User: A phenylalanine on a loop of the target lies against both the first and second helices of my minibinder. The target is a TfoX N-terminal domain-containing protein from Gemmatimonadota.

Target sequence: MERIRDALVRLGERGMREKGVFSGRGFLEGKSTFVIAWDDSIIAKMPPEAYEEALQRAGVVAFAPDGERPMSTWVVVSADVVADDPELAEWVALALRGVRSAPPAKARKGGAPAKSAPRGKRR

Starting binder: GPSPGERRRIRRLKRQISNVIHEIFGLLANIAIDDDEMPRADRRAVAAARAYIATVRHPTPDTERDLRAILAELRRVLAILRRIRAREQQ

Co-folded model of the target and the binder:
């Protein structure tokens, strides 16, 4: 957790917003979380073009919030891979670059669900 | 063991639970409002959602009754988060 904050400071990013995400601590660019501290590992959202390559790296796996099915371009980068500060900073910078290059927030899922059944029941 | 019909219902419930957890994570990852900017009731709901999700992410009993209870609670959480997201975007 503090290591990601330190990495962001070294990248010139001070005072970035944080919030809890499940049991981890998420870091935000605007309204979007791009990296999450999770014990000694990190969960980072990859730019789409970097996702497949990231998964080929030893110690990097797709993040599955339910323990089974991968979600979007989120990856878990193991503690071993980010044990050194320079490696951590590179992964944090990649995720930060990805979130800054993403379409504006209004182009993402908004508060107007298109196909939701009433009261959330789905088939 | 469970009947064929019961096995089908359990698989459907597990799929529904997985879909709701994915949507909840997406909403939680994209709600950017600091706790002091959020109404107290909403802050408590978000905190309860985070705690509940932490307890159900790992494998749990596979009985139909337990899965229905989990899904119902996750749907309540999802509805709250959807309302928070909608207010944030106004």
């Amino acid at each position: 957790m503090e290591r990601i904050r330190d990495a962001l400071v070294r990248l010139g990013e001070r005072g970035m917003r944080e919030k809890g995400v499940f049991s981890g601590r998420g870091f935000l660019e605007g309204k979007s979380t791009f990296v999450i501290a999770w014990d000694d590992s990190i969960i980072a959202k990859m730019p789409p073009e970097a996702y497949e390559e990231a998964l080929q790296r030893a110690g990097v796996v797709a993040f599955a919030p339910d323990g089974e099915r991968p979600m979007s371009t989120w990856v878990v980068v193991s503690a071993d891979v980010v044990a050194d500060d320079p490696e951590l900073a590179e992964w944090v910078a990649l995720a930060l670059r990805g979130v800054r290059s993403a379409p504006p927030a209004k182009a993402r899922k908004g508060g107007a669900p298109a196909k939701s059944a009433p009261r959330g029941k789905r088939r | 063991g469970p009947s064929p019909g019961e096995r089908r219902r359990i698989r459907r419930l597990k799929r529904q639970i997985s879909n709701v957890i994915h949507e909840i994570f997406g909403l939680l990852a994209n709600i950017a409002i600091d706790d002091d900017e959020m109404p107290r009731a909403d802050r408590r709901a978000v905190a309860a959602a985070r705690a509940y999700i932490a307890t159900v992410r790992h494998p749990t009993p596979d009985t139909e009754r337990d899965l229905r209870a989990i899904l119902a609670e996750l749907r309540r959480v999802l509805a709250i988060l959807r309302r928070i997201r909608a207010r944030e975007q106004q």

What is the evidence for judging changes to this binder?

Expert: Every structure and outcome here comes from computational prediction, with nothing measured. Each variant is compared with the baseline, the best design up to that point.

User: What does F to W at position 25, in the binder's first helix, do?

Expert: It is predicted to be neutral, so F25 stays. F25 sits among target V21, I36, F63, P65, M71, W74 and that loop phenylalanine, F22. Tryptophan keeps most of these partners but loses V21 and W74, while binder I33 gains target K19. This hydrophobic patch seems to accept either ring.

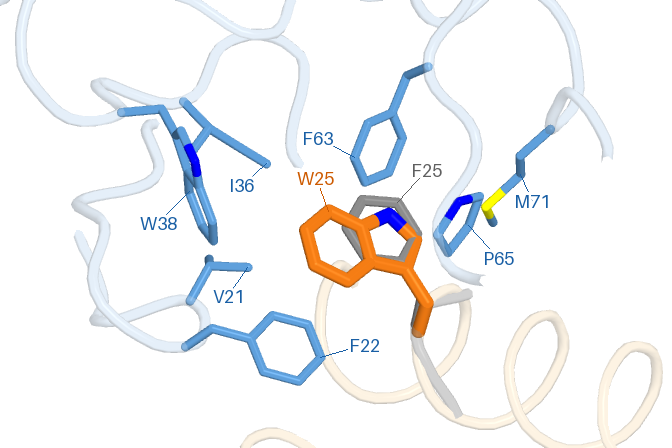
F to W at position 25, with the old side chain gray, the new one orange and target residues, including F22, I36 and F63, blue. In every panel, a dashed line is a polar contact in that particular model; the text counts only contacts that most of the models share.

User: And H to E at position 22, in the same helix?

Expert: This variant is predicted to bind far worse. Binder H22 rests against target P65, R69 and M71 and hydrogen-bonds to R69's backbone and side chain. With glutamate, the binder cannot be placed reliably. A negative charge might look attractive beside arginine, but it probably cannot replace the ring's fit and hydrogen bonding.

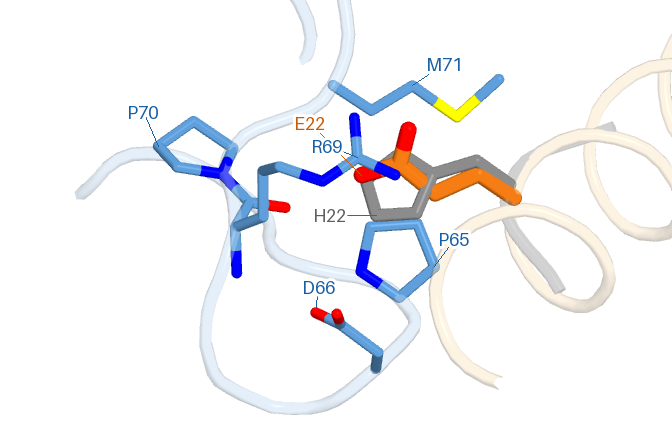
H to E at position 22, superimposed on the baseline's pose, with target P65, R69 and M71.

User: What about its neighbor, I to R at position 21?

Expert: The calculation strongly disfavors it. Binder I21 leans against target P65 and D66, whereas the arginine variant yields no trustworthy arrangement of the complex. A compact nonpolar side chain apparently suits this spot better than a long charged one, despite the acidic D66.

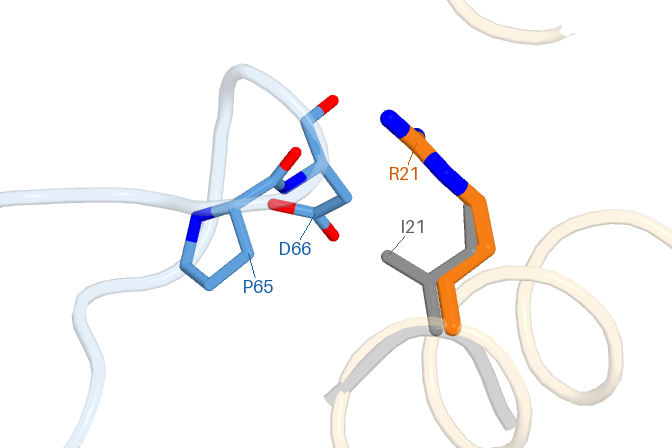
I to R at position 21, superimposed on the baseline's pose, with target P65 and D66.

User: How does L to D at position 28, further along that helix, fare?

Expert: It is predicted to strengthen binding greatly, and this variant becomes the baseline. Leucine offers only a backbone hydrogen bond to target K19. Aspartate keeps it, forms a salt bridge with K19, touches target V21 and hydrogen-bonds to the backbone of target F22. Elsewhere, binder N30 bonds to target S32, binder E37 pairs with target R17, and binder R57 reaches the backbone of target A64. Matching the lysine's charge plausibly settles this whole region.

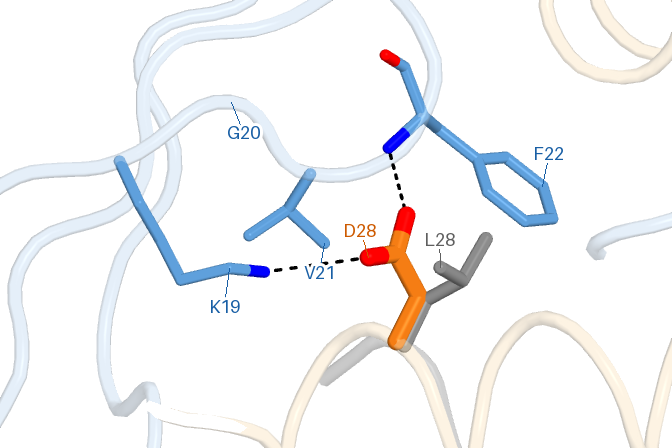
L to D at position 28, with target K19, G20, V21 and F22.

User: What happens with H to I at position 58, in a binder loop?

Expert: Predicted binding is about the same, and H58 is retained. Neither residue engages the target consistently. The binder repositions, gaining contacts such as its I24 with target F22 and losing others such as its R57 with target A64, which may offset each other.

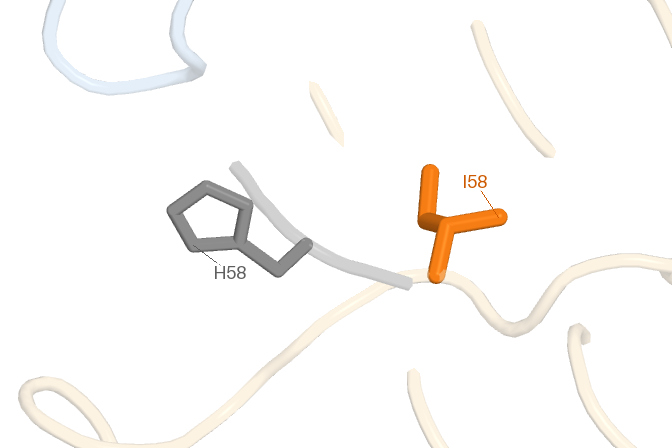
H to I at position 58, with the old binder overlaid on the new pose and no target residue near enough to show.

User: And Q to E at position 89, in the third helix?

Expert: The change is predicted to be neutral and is not kept. Glutamine has no lasting partner, and glutamate only grazes target K31, probably too loosely for the opposite charges to matter. Binder R50 also picks up contact with target G20.

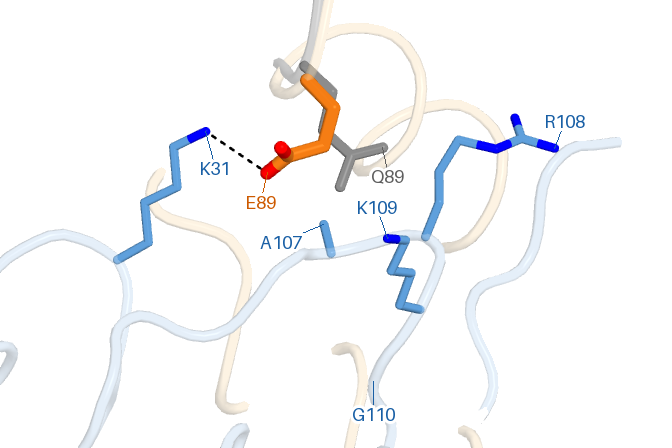
Q to E at position 89, with target K31 and A107 through G110.

User: What does R to E at position 50, in the second helix, do?

Expert: It is predicted to boost binding, and joins D28 in the baseline. Arginine touches target F22 and hydrogen-bonds with target G20 and S23, but holds its positive charge near target K19. Glutamate makes no persistent contact, and the binder resettles: its I24 meets F22, and its D42 meets target V21 and bonds to the F22 backbone. Binder D28 gives up its bond to that backbone, and binder S18 and F25 lose some packing. The gain may come from relieved repulsion, the new seating, or both.

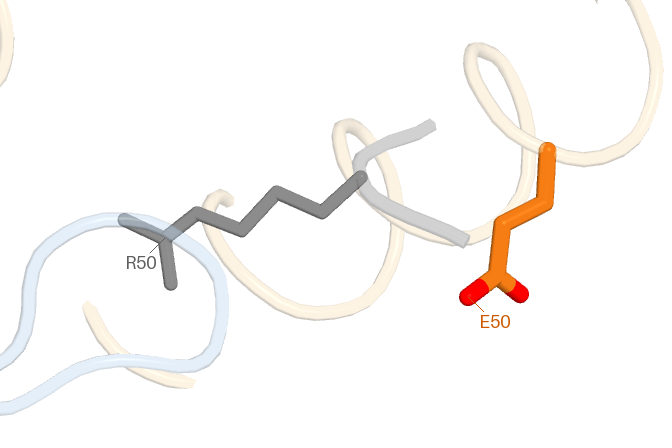
R to E at position 50, with the old binder overlaid on the new pose and no target residue within drawing range.

User: What if the original leucine returns, with D to L at position 28?

Expert: Binding is predicted to weaken sharply, so D28 stays. Leucine keeps the backbone bond to target K19 and touches target F22 instead of V21, but the salt bridge disappears. The binder moves, and its F25 regains target P65 while losing V21 and W74. Results in both directions suggest that the charge pair matters.

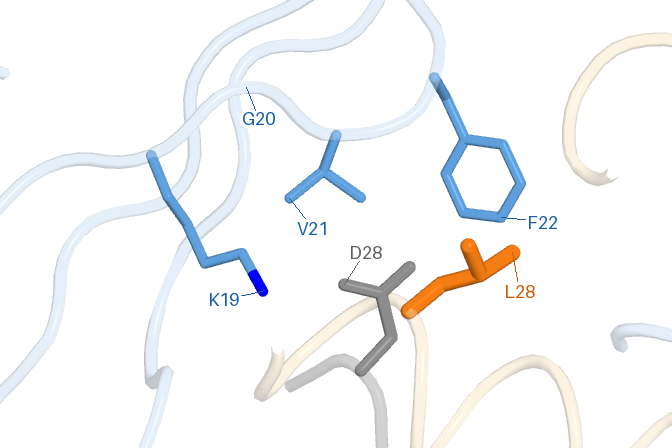
D to L at position 28, with target K19 through F22.

User: How about Q to N at position 89?

Expert: The calculation has no real preference, leaving the baseline as it is. Binder Q89 lacks a stable contact, and the shorter amide merely brushes target K31. As with glutamate, the position seems too peripheral to contribute.

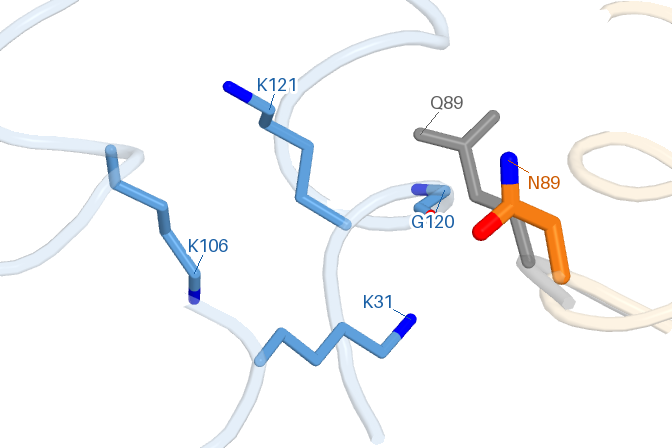
Q to N at position 89, with target K31, K106, G120 and K121.

User: And D to A at position 36, in the loop after the first helix?

Expert: This is predicted to be neutral, and D36 remains. Neither side chain holds on to the target, so this charge appears dispensable for the interface.

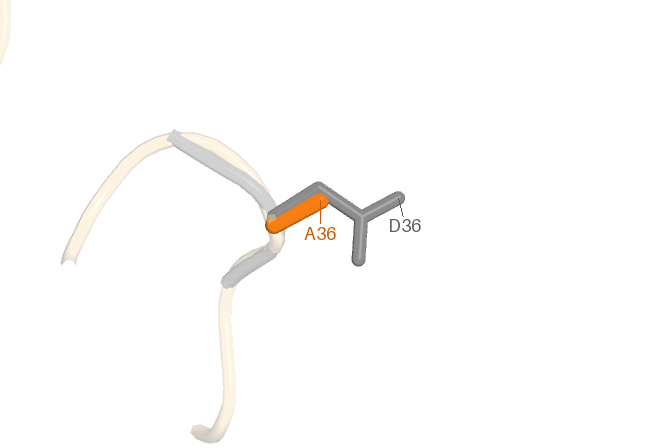
D to A at position 36, with no target residue close enough to appear.

User: What comes of S to W at position 18, in the first helix?

Expert: It is predicted to diminish binding. Serine hydrogen-bonds to target D66 and R69. Tryptophan instead lies against target D66, E68 and R69 and bonds to E68, while binder V46 loses target S23. The broader contact apparently does not repay the loss of serine's well-placed bonds.

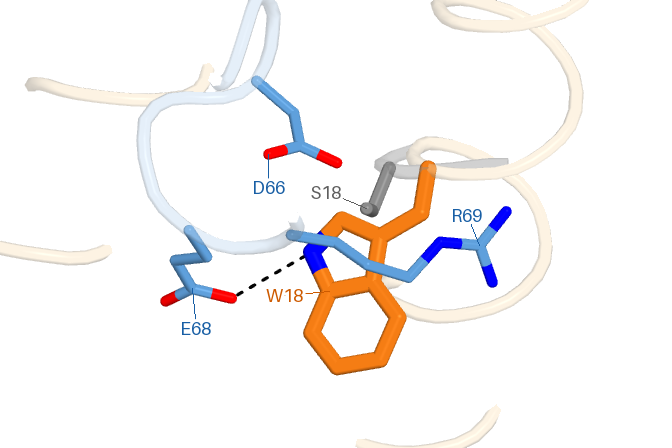
S to W at position 18, with target D66, E68 and R69.

User: And E to W at position 88, in the third helix?

Expert: The change is predicted to be highly deleterious. Glutamate only skims target K31, and tryptophan finds no regular partner. The binder shifts, gaining some packing along its first helix while its D42 loses target V21 and F22. The local contacts do not explain so large an effect.

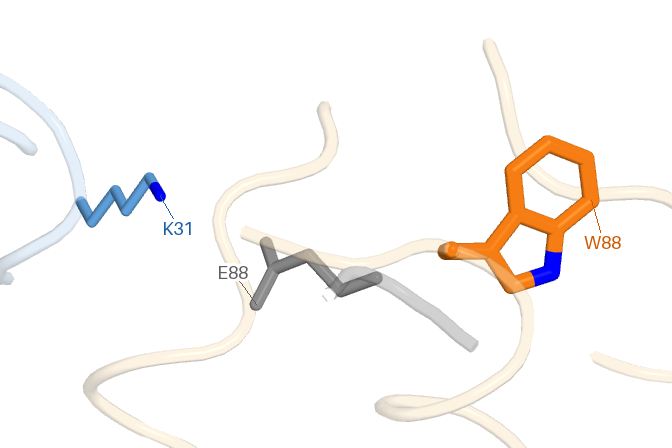
E to W at position 88, with target K31.

User: What does I to Y at position 53, in the second helix, do?

Expert: The variant is predicted to bind about as well, and is not adopted. Isoleucine touches target D66 and G67; tyrosine keeps D66 and bonds to the backbone of target P65. Binder S18 and F25 gain packing, but binder Y52 loses D66, which looks like an even trade.

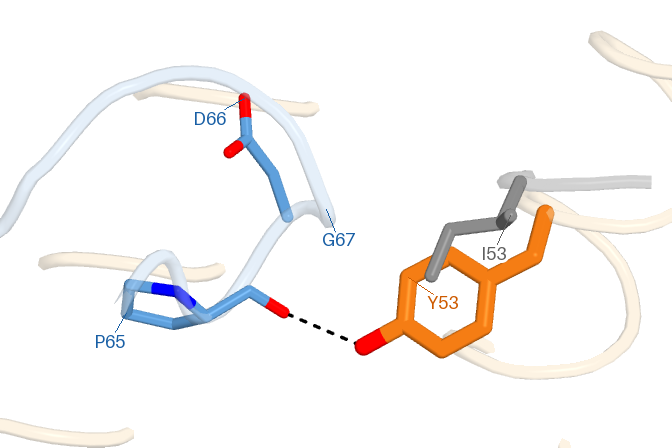
I to Y at position 53, with target P65, D66 and G67.

User: And beside it, Y to D at position 52?

Expert: This one is disfavored by the calculation. Tyrosine rests against target D66, while aspartate makes no sustained contact and may be repelled by that acid. The binder also moves, and although some contacts form elsewhere, its D42 lets go of target V21 and F22.

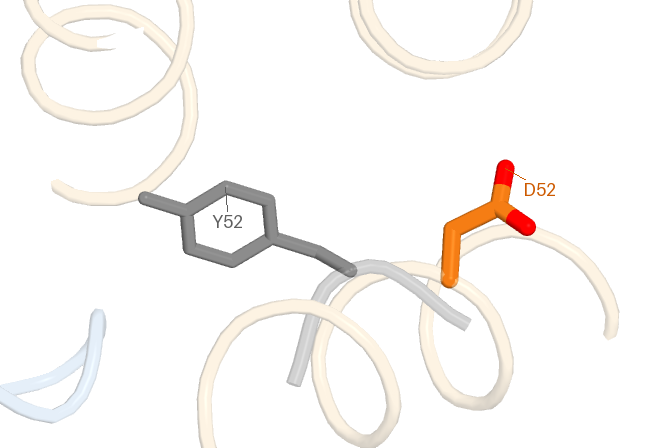
Y to D at position 52, with the old binder overlaid on the new pose and no target residue near enough to draw.

User: How does A to F at position 32, just past the first helix, fare?

Expert: Its predicted effect is neutral, so A32 stays. Alanine touches target K31, and phenylalanine adds packing and a backbone hydrogen bond with target R17. These flexible, charged neighbors may offer an aromatic ring little shelter from water.

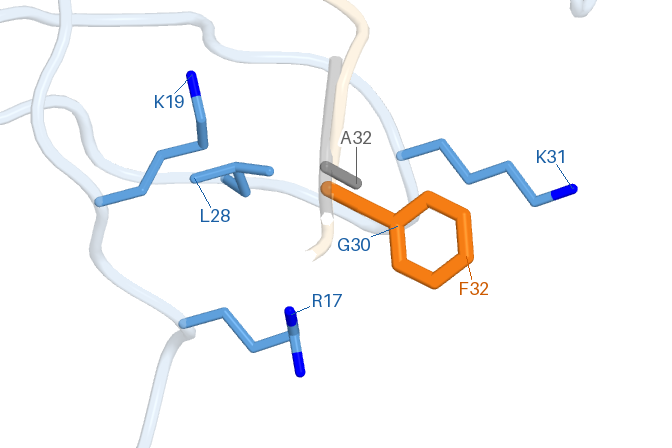
A to F at position 32, with target R17, K19, L28, G30 and K31.

User: What about N to D at position 19, in the first helix?

Expert: The calculation neither favors nor disfavors it, and N19 is kept. A hydrogen bond to target R69 becomes a salt bridge. Either polar partner seems adequate, perhaps because water competes for the added charge.

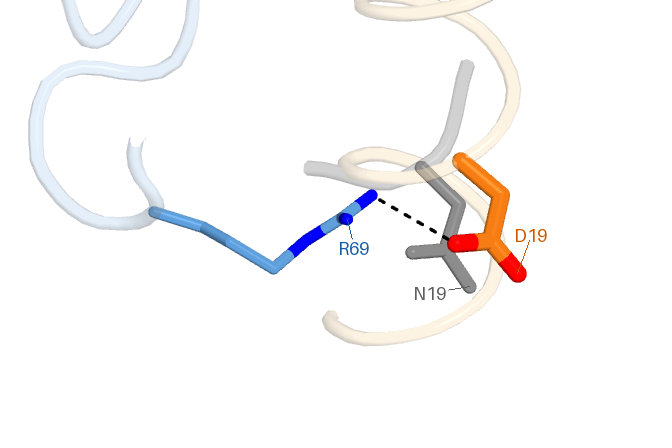
N to D at position 19, with target R69.

User: And A to K at position 29, late in that helix?

Expert: The variant is predicted to bind worse. Alanine's backbone hydrogen-bonds to target T33, including a direct backbone-to-backbone link. Lysine reaches target W74 and stays bonded to T33, but loses that direct link. Binder N30, A32 and D42 also lose target S32, K31 and V21, respectively. The longer side chain probably prevents a close approach.

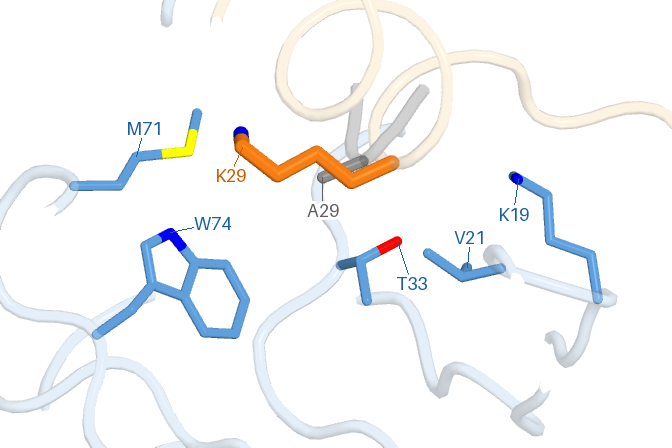
A to K at position 29, with target residues including V21, T33 and W74.

User: What does V to M at position 46, in the second helix, do?

Expert: It is predicted to leave binding essentially unchanged, so V46 remains. Both side chains touch target F22 and S23. Methionine also reaches target W38, but the cost of ordering a more flexible chain may cancel that gain.

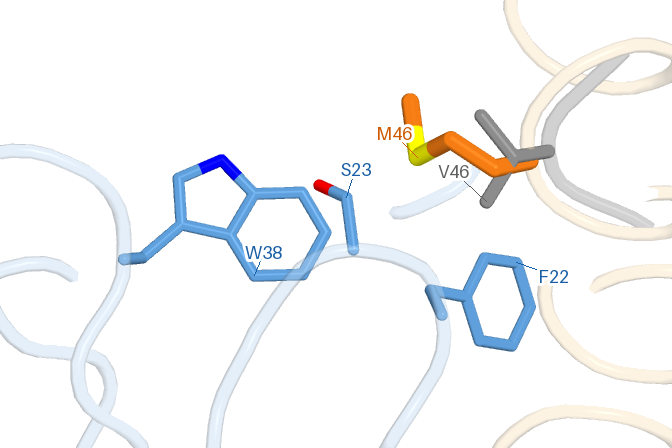
V to M at position 46, with target F22, S23 and W38.

User: Which design comes out best overall?

Expert: The one combining L to D at position 28 with R to E at position 50. It is predicted to bind far better than the starting binder, and its interface is modelled with confidence.

Final binder: GPSPGERRRIRRLKRQISNVIHEIFGLDANIAIDDDEMPRADRRAVAAAEAYIATVRHPTPDTERDLRAILAELRRVLAILRRIRAREQQ

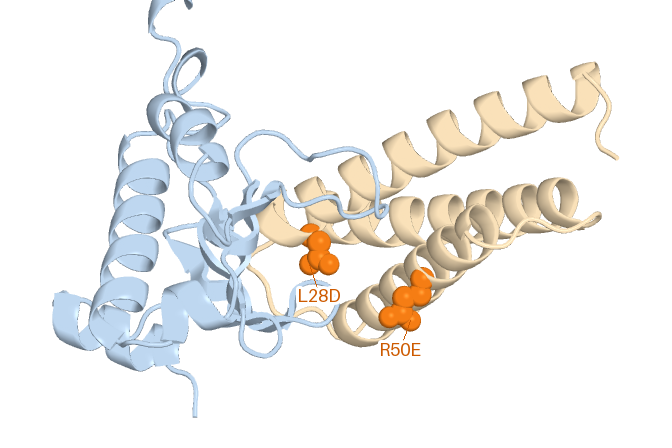
The whole final complex, with the target pale blue, the binder pale orange and the changed side chains, D28 and E50, as orange spheres.

User: What does this target want from a binder?

Expert: The predictions favor an interface carried mainly by the first helix. It needs an aromatic ring at binder position 25 for the hydrophobic patch around target F22, and aspartate at 28 to pair with target K19. Along the target loop from P65 to M71, the preferred binder residues are a small hydrogen-bonding serine at 18, a polar partner at 19, nonpolar isoleucine at 21 and histidine at 22. Alanine at 29 suits the close backbone approach to target T33.

On the second helix, the predictions favor glutamate over arginine at 50 and tyrosine over aspartate at 52, in a pose that sets binder D42 against target V21 and F22. Extra bulk at binder positions 32, 46 and 53 brings no computed gain.

The changes to avoid are those expected to weaken binding: tryptophan at 18 or 88, arginine at 21, glutamate at 22, leucine at 28, lysine at 29 and aspartate at 52. Charge matching appears to pay near target K19, but not where it displaces a side chain that already fits closely.